# Shaping a minibinder for a phosphatase domain

The target is a phosphotyrosine protein phosphatase I domain-containing protein from Chloroflexota, possibly just one domain of it: MPAILFICTANQFRSPIAAASFAQKLSASRTPDTWRVASAGTWTSAGLAAHPKAVAAAAPLGLDISNHQTQEVNSGFISEFDLIVVMEKNHKESLELEFSQTAGRIIVLGQIANVPNGEIPDPAKEGFDNSDQVAELIQDAINRTFSKLVQLTLLIHDGFSPII

The starting design is a minibinder of 64 residues: MSKPERLFNVMERVIEFLLEDKELGELYKKLKERKKKGEITREDVEEFKKAIHRAYQRMIKKNQ

The two are predicted to dock like this:
Amino acid sequence: MPAILFICTANQFRSPIAAASFAQKLSASRTPDTWRVASAGTWTSAGLAAHPKAVAAAAPLGLDISNHQTQEVNSGFISEFDLIVVMEKNHKESLELEFSQTAGRIIVLGQIANVPNGEIPDPAKEGFDNSDQVAELIQDAINRTFSKLVQLTLLIHDGFSPII
Amino acid sequence: MSKPERLFNVMERVIEFLLEDKELGELYKKLKERKKKGEITREDVEEFKKAIHRAYQRMIKKNQ
Repeated sequence: MPAILFICTANQFRSPIAAASFAQKLSASRTPDTWRVASAGTWTSAGLAAHPKAVAAAAPLGLDISNHQTQEVNSGFISEFDLIVVMEKNHKESLELEFSQTAGRIIVLGQIANVPNGEIPDPAKEGFDNSDQVAELIQDAINRTFSKLVQLTLLIHDGFSPII
Repeated sequence: MSKPERLFNVMERVIEFLLEDKELGELYKKLKERKKKGEITREDVEEFKKAIHRAYQRMIKKNQ
């Protein structure tokens, strides 16, 4: 079963929206395959809800994350996934340092989507004032890169090492 | 440079906007002194992760 993991810091805004966006696009596609689509945080606790501003920003986009519970990244969990998609270059750097088995399987969403500065900004840095814009940026980035994300996930799943 | 120190350096870059949090700011000062001595440990990194998480949650609640 192809497995894709979206990671941000807290797993309360960016990564649950990215996972929901990918699942939305996947559901609208004609793929017969069953996929595992999940999200996690580099520095969070398990079982927390999504941020209220994330839920509110996602709803107009057709994304329901109201039942989201945070997941912590650990060695066993991250090893269950084929492709890992992060929001920031620092996320990739820290994951590769801590979990060497992830080398070659981590991409930065903003780089593959060619967004400004190559990163998805953390809304917490702006007091969540840009929540709607960040949510829209994520959905657009996922929609524009969907075919590439699918292809990379399947390539890794089938035992090929992508050159990323 | 040790793996825990390399992780601390990445974490430092990510958390700059949280340093006004009293608990995290005090721990950061302590860890900076340990870094100067080359004494950052895996336990220090784990303590720092937990403090970052608590600081992040306090900031989120303040902005709700």

The binder meets the target with its first and third helices. The first lies along a target helix bearing Asn90, Glu93, Ser94, Leu97 and Glu98. The third crosses target loops that include Ala10, Gln12, Ser45 and Asp122, and both reach the target's Trp43.

Every structure and outcome here comes from a structure prediction model, with nothing measured in the laboratory. Each mutant is compared with the reference, meaning the best design so far.

## 1. Arg13 to Tyr and Gln57 to Ala

What happens if we change Arg13 to Tyr in the binder's first helix and Gln57 to Ala in its third? The calculation strongly disfavors the pair. Arg13 has a salt bridge to target Glu93 and a hydrogen bond to Asn90, while Gln57 bonds to target Gln12. Neither replacement offers the same chemistry, and the mutant cannot be placed reliably. Either loss could be responsible.

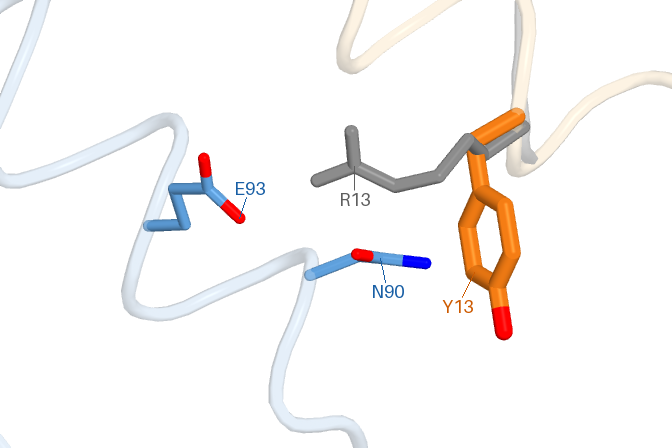
Arg13 to Tyr near target Asn90 and Glu93, overlaid on the earlier design's pose, with the old side chain gray, the new one orange and target residues blue. Here and below, any dashes link polar atoms that lie close in one sampled model; only those that persist from model to model count as bonds in the text.

## 2. Lys49 to Trp

How does Lys49 to Trp fare in the third helix? It is predicted to be very harmful. The lysine rests against target Trp43 and pairs with Glu98, whereas the mutant finds no dependable position. Tryptophan removes the charge and adds rigid bulk, and both may matter.

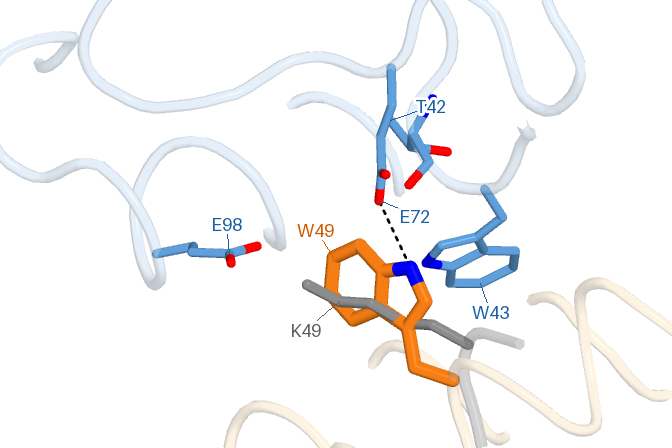
Lys49 to Trp among target Thr42, Trp43, Glu72 and Glu98.

## 3. Val14 to Gln

What should we expect from Val14 to Gln in the first helix? This mutant is a better predicted binder and becomes the reference. Like valine, glutamine touches target Trp43 and Asn90. Its neighbors adjust: binder Ile15 now reaches Trp43, and binder Leu7 shifts from target Ser94 to Glu98, though some other contacts lapse. A longer side chain with a polar tip plausibly suits this partly aromatic, partly polar spot.

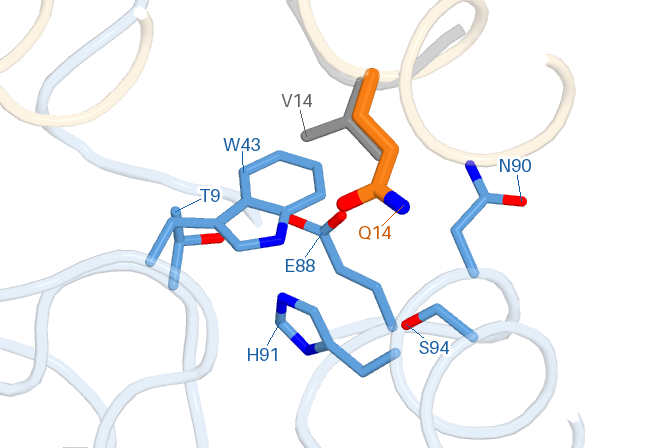
Val14 to Gln with target Trp43, Asn90, His91 and Ser94.

## 4. Lys49 to Arg and His53 to Trp

Suppose the third helix takes both Lys49 to Arg and His53 to Trp: what follows? The result is a far poorer predicted binder. In the reference, Lys49 pairs with target Glu98, and His53 lies against target Thr44 and hydrogen-bonds to Ser45. The mutant has no trustworthy placement. Arginine keeps the charge, so size or shape at either position may be the trouble.

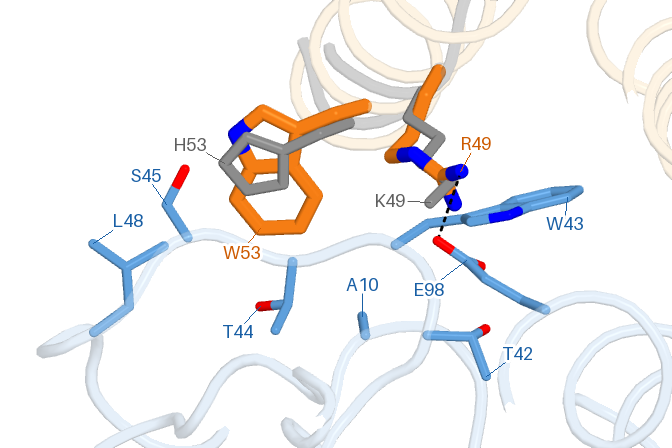
Lys49 to Arg and His53 to Trp near target Trp43, Thr44, Ser45 and Glu98.

## 5. Arg6 to Trp

What does Arg6 to Trp do, early in the first helix? It is strongly disfavored by the calculation. Both side chains lean on target Leu97, and farther away binder Lys49 loses touch with target Trp43. These modest changes do not explain so large a setback.

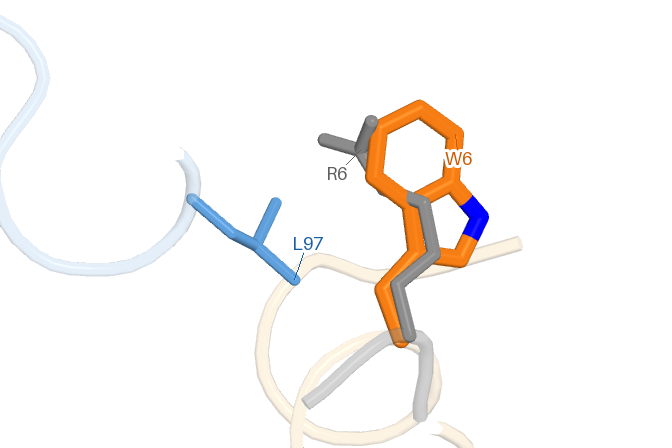
Arg6 to Trp beside target Leu97.

## 6. Leu7 to Ile and Lys49 to Ile

How does the binder respond to Leu7 to Ile together with Lys49 to Ile? The combination is predicted to be harmful. Position 7 keeps target Leu97 but lets go of Glu98, while position 49 loses its salt bridge and all steady contact. Binder Lys3 also leaves Glu98. Despite new contacts elsewhere, this retreat from the glutamate is a likely cause, though each mutation's share is unknown.

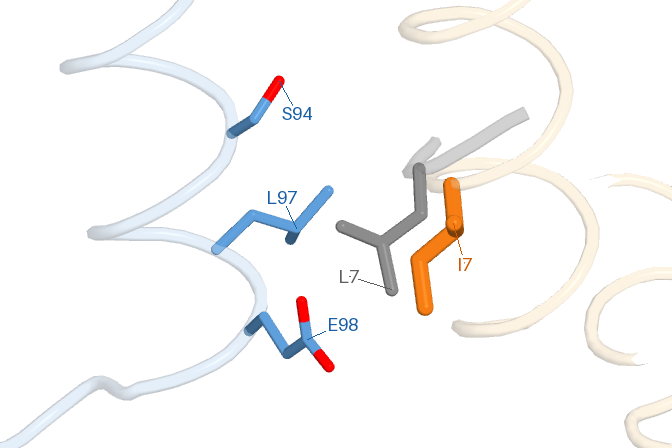
Leu7 to Ile facing target Ser94, Leu97 and Glu98.

## 7. Phe17 to Ile

What comes of Phe17 to Ile, farther along the first helix? The calculation disfavors it. Isoleucine still meets target Lys125, while binder Lys49 slips off target Trp43 and the binder's tail gains contacts. A flat ring may cover the hydrocarbon stem of Lys125 better, but the contacts leave that unsettled.

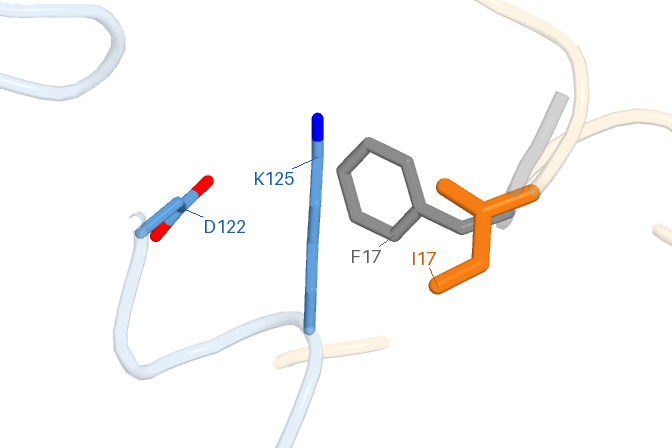
Phe17 to Ile near target Asp122 and Lys125.

## 8. Leu7 to Lys

Where does Leu7 to Lys take the design? It gives a much poorer predicted binder. Leucine nestles against target Leu97 and Glu98, and with lysine no convincing complex emerges. Even with a glutamate nearby, the position seems to call for hydrophobic packing, perhaps because a charge here would be partly cut off from water.

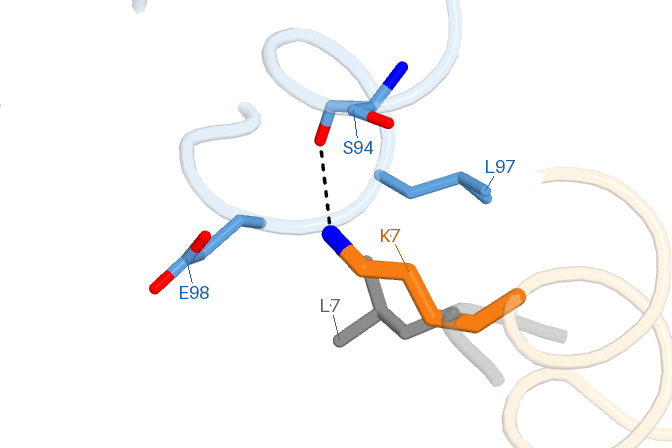
Leu7 to Lys with target Ser94, Leu97 and Glu98.

## 9. Arg13 to Ile

And what of Arg13 to Ile on its own? The mutation is predicted to do serious harm. Isoleucine cannot replace the salt bridge to target Glu93, and the binder's placement becomes uncertain. Together with the first mutant, this suggests that a long, positively charged side chain matters here.

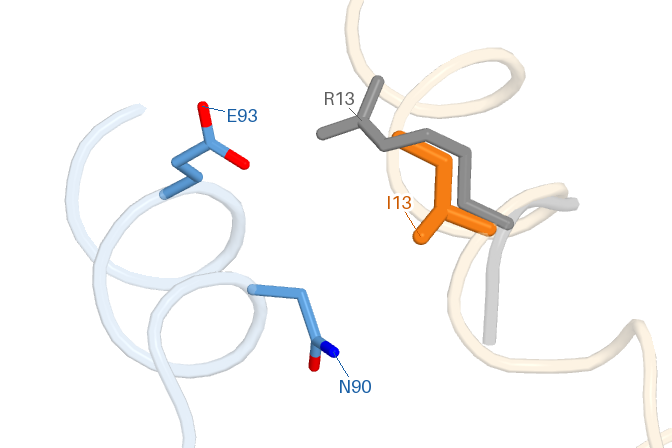
Arg13 to Ile opposite target Asn90 and Glu93.

## 10. His53 to Phe

What is the effect of His53 to Phe in the third helix? It is favored by the calculation and joins Gln14 in the reference. The hydrogen bond to target Ser45 goes, but the new ring stays against Thr44 and Ser45 and also reaches target Trp43 and Leu48. Broader nonpolar contact appears to outweigh the lost bond. The earlier tryptophan may have been too large, although it was never tested alone.

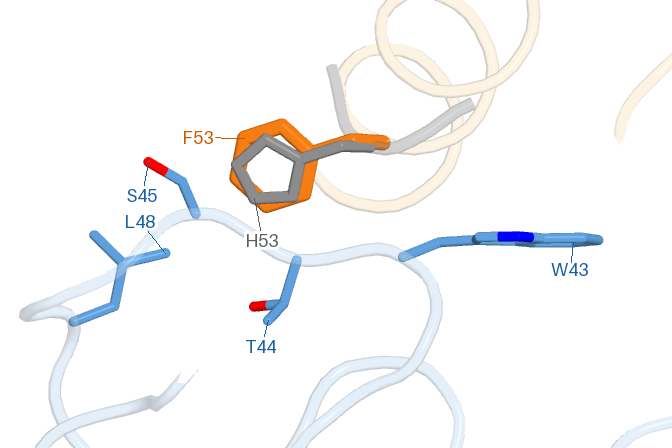
His53 to Phe with target Trp43, Thr44, Ser45 and Leu48.

## 11. Gln14 to His and Tyr56 to Thr

What if we combine Gln14 to His with Tyr56 to Thr? This mutant is heavily disfavored. In the reference, Gln14 touches target Trp43 and Asn90, while Tyr56 sits among target Thr9, Ala10 and Ala124 and hydrogen-bonds to Asp122. Threonine is probably too short to do the same. With no reliable structure for the mutant, however, the histidine remains a suspect too.

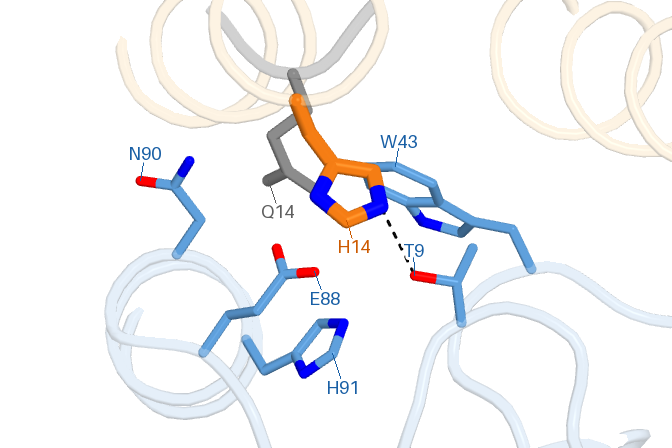
Gln14 to His near target Trp43, Glu88, Asn90 and His91.

## 12. Val10 to Tyr

How does Val10 to Tyr play out in the first helix? Predicted binding is far poorer. Valine fits against target Glu93 and Ser94, whereas tyrosine keeps Glu93 but trades Ser94 for Leu97. Binder Lys3 also picks up Leu97. The large ring may keep the two helices from settling together.

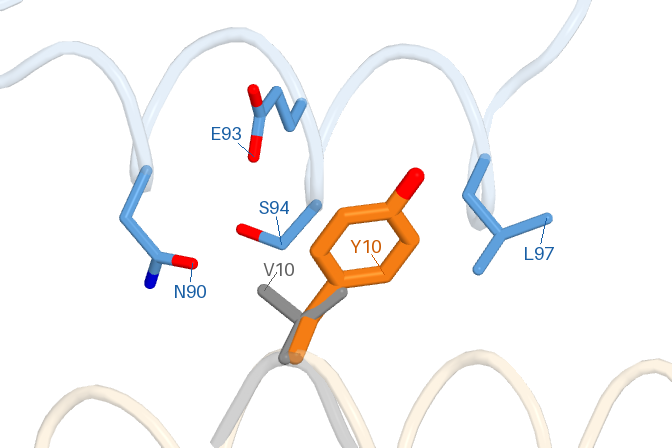
Val10 to Tyr along target Asn90, Glu93, Ser94 and Leu97.

## 13. Met11 to Trp

What happens next door, with Met11 to Trp? It is predicted to be harmless but no real help, so the reference keeps methionine. Either residue lies against target Trp43. Binder Gln14 gains a hydrogen bond to the backbone of target Asn90, while the third helix loses contacts with target Ala124 and His51, so the effects may cancel.

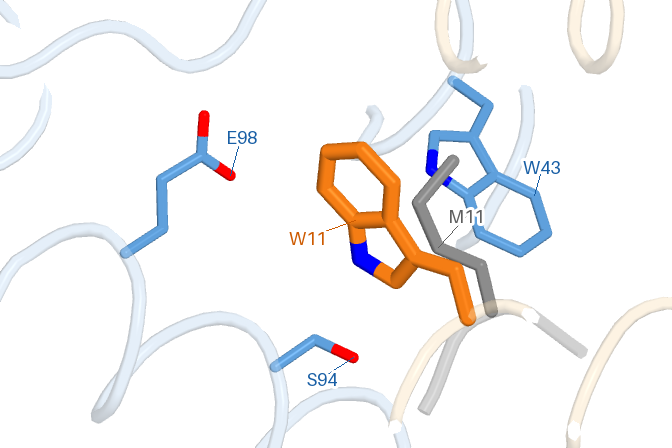
Met11 to Trp beside target Trp43, Ser94 and Glu98.

## 14. Lys3 to Arg

What does Lys3 to Arg bring at the start of the first helix? The prediction is essentially unchanged, and lysine stays. Lysine hydrogen-bonds to the backbone of target Glu98, and arginine to that of both Leu97 and Glu98. Either long hydrogen-bond donor seems adequate.

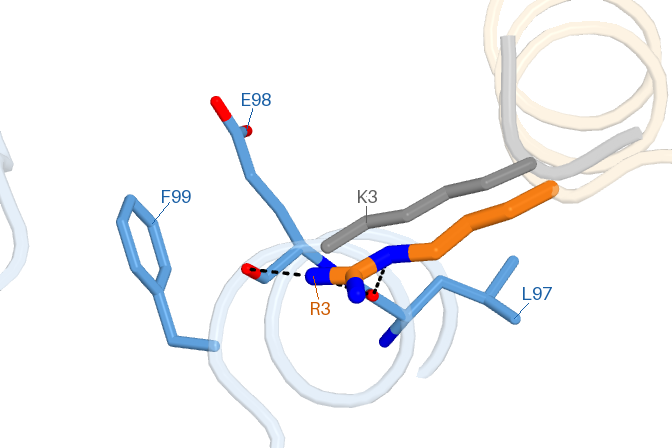
Lys3 to Arg near target Leu97, Glu98 and Phe99.

## 15. Val10 to Asp and Phe17 to Tyr

How do Val10 to Asp and Phe17 to Tyr fare together? They are predicted to be helpful, and both enter the reference. Asp10 gives up valine's contact with target Glu93, touches Leu97 and hydrogen-bonds to Ser94. Tyr17 keeps a ring against target Lys125. Binder Arg13 and Gln14 also gain hydrogen bonds, to target Asn90 and Ser94 respectively. This polar network may explain the gain, but neither mutation can be credited alone.

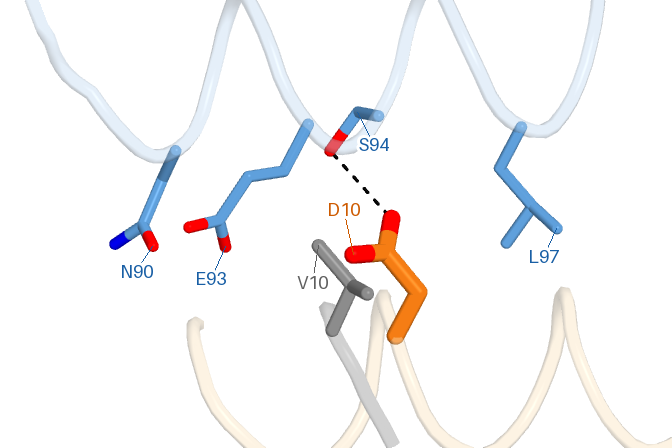
Val10 to Asp with target Asn90, Glu93, Ser94 and Leu97.

## 16. Lys49 to Tyr

Back in the third helix, what follows from Lys49 to Tyr? The mutant is a poorer predicted binder. Tyrosine meets target Trp43 and hydrogen-bonds to the backbone of Thr42 and Thr44. However, the salt bridge to target Glu98 disappears, and binder Tyr56 parts from target Ala124. The new contacts apparently fail to repay those losses.

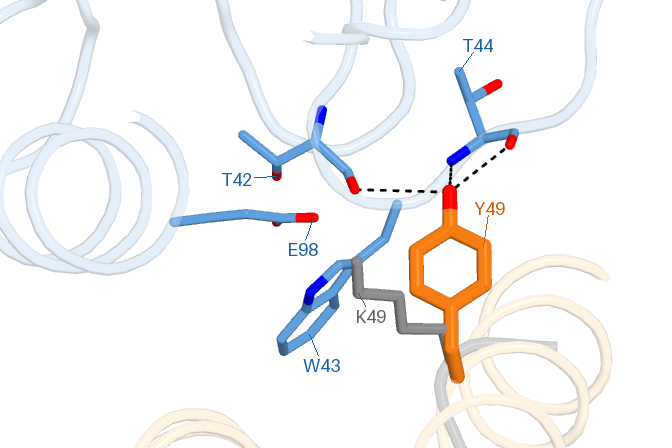
Lys49 to Tyr among target Thr42, Trp43, Thr44 and Glu98.

## 17. Lys49 to Arg and Met59 to Lys

What about Lys49 to Arg paired with Met59 to Lys? The pair is disfavored by the calculation. Arginine preserves the salt bridge to target Glu98, but where methionine rests on target Ala124, Lys59 only grazes Ala124 and Lys125. Lost nonpolar contact is a reasonable explanation, although a cost from arginine cannot be excluded.

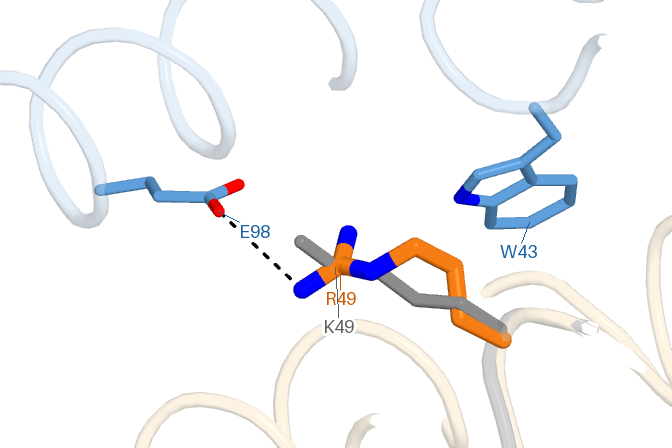
Lys49 to Arg beside target Trp43 and Glu98.

## 18. Ile52 to Lys

What does Ile52 to Lys do in the third helix? It is predicted to be highly harmful. Lysine still touches target Trp43, while binder Lys3 loses its bond to the backbone of target Glu98. A flexible, charged chain is probably a poor substitute for compact hydrocarbon against this part of the tryptophan.

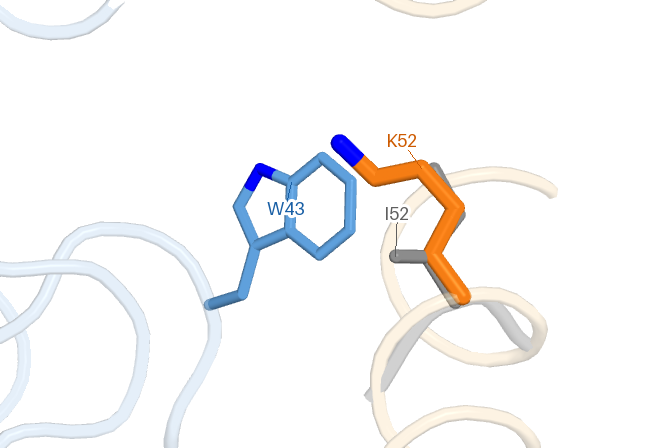
Ile52 to Lys against target Trp43.

## What does this target want from a binder?

The best design overall is mutant 15: MSKPERLFNDMERQIEYLLEDKELGELYKKLKERKKKGEITREDVEEFKKAIFRAYQRMIKKNQ

It carries Val10 to Asp, Val14 to Gln, Phe17 to Tyr and His53 to Phe. It is a far better predicted binder than the starting design, and its interface is modelled with confidence.

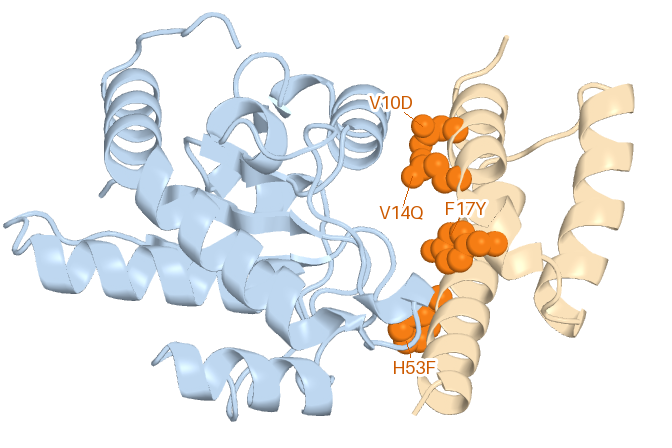
The whole final complex, with the target pale blue, the binder pale orange and the side chains that differ from the start as orange spheres.

Along the binder's first helix, the predictions favor leucine at 7 against target Leu97, arginine at 13 paired with target Glu93, and glutamine at 14 between target Trp43 and Asn90. They also favor aspartate at 10, bonded to target Ser94, in combination with tyrosine at 17 against target Lys125. Positions 3 and 11 have some latitude, accepting arginine and tryptophan respectively.

Along the third helix, they favor lysine at 49 for target Glu98, isoleucine at 52 against target Trp43, and phenylalanine at 53 over the adjoining loop. Binder Tyr56, Gln57 and Met59 seem worth keeping, though each is changed only alongside another mutation.

The predictions argue against bulky rings at binder positions 6, 10 and 49, lysine at the hydrophobic positions 7 and 52, removing the ring at 17, and giving up the salt bridge to either target Glu93 or Glu98.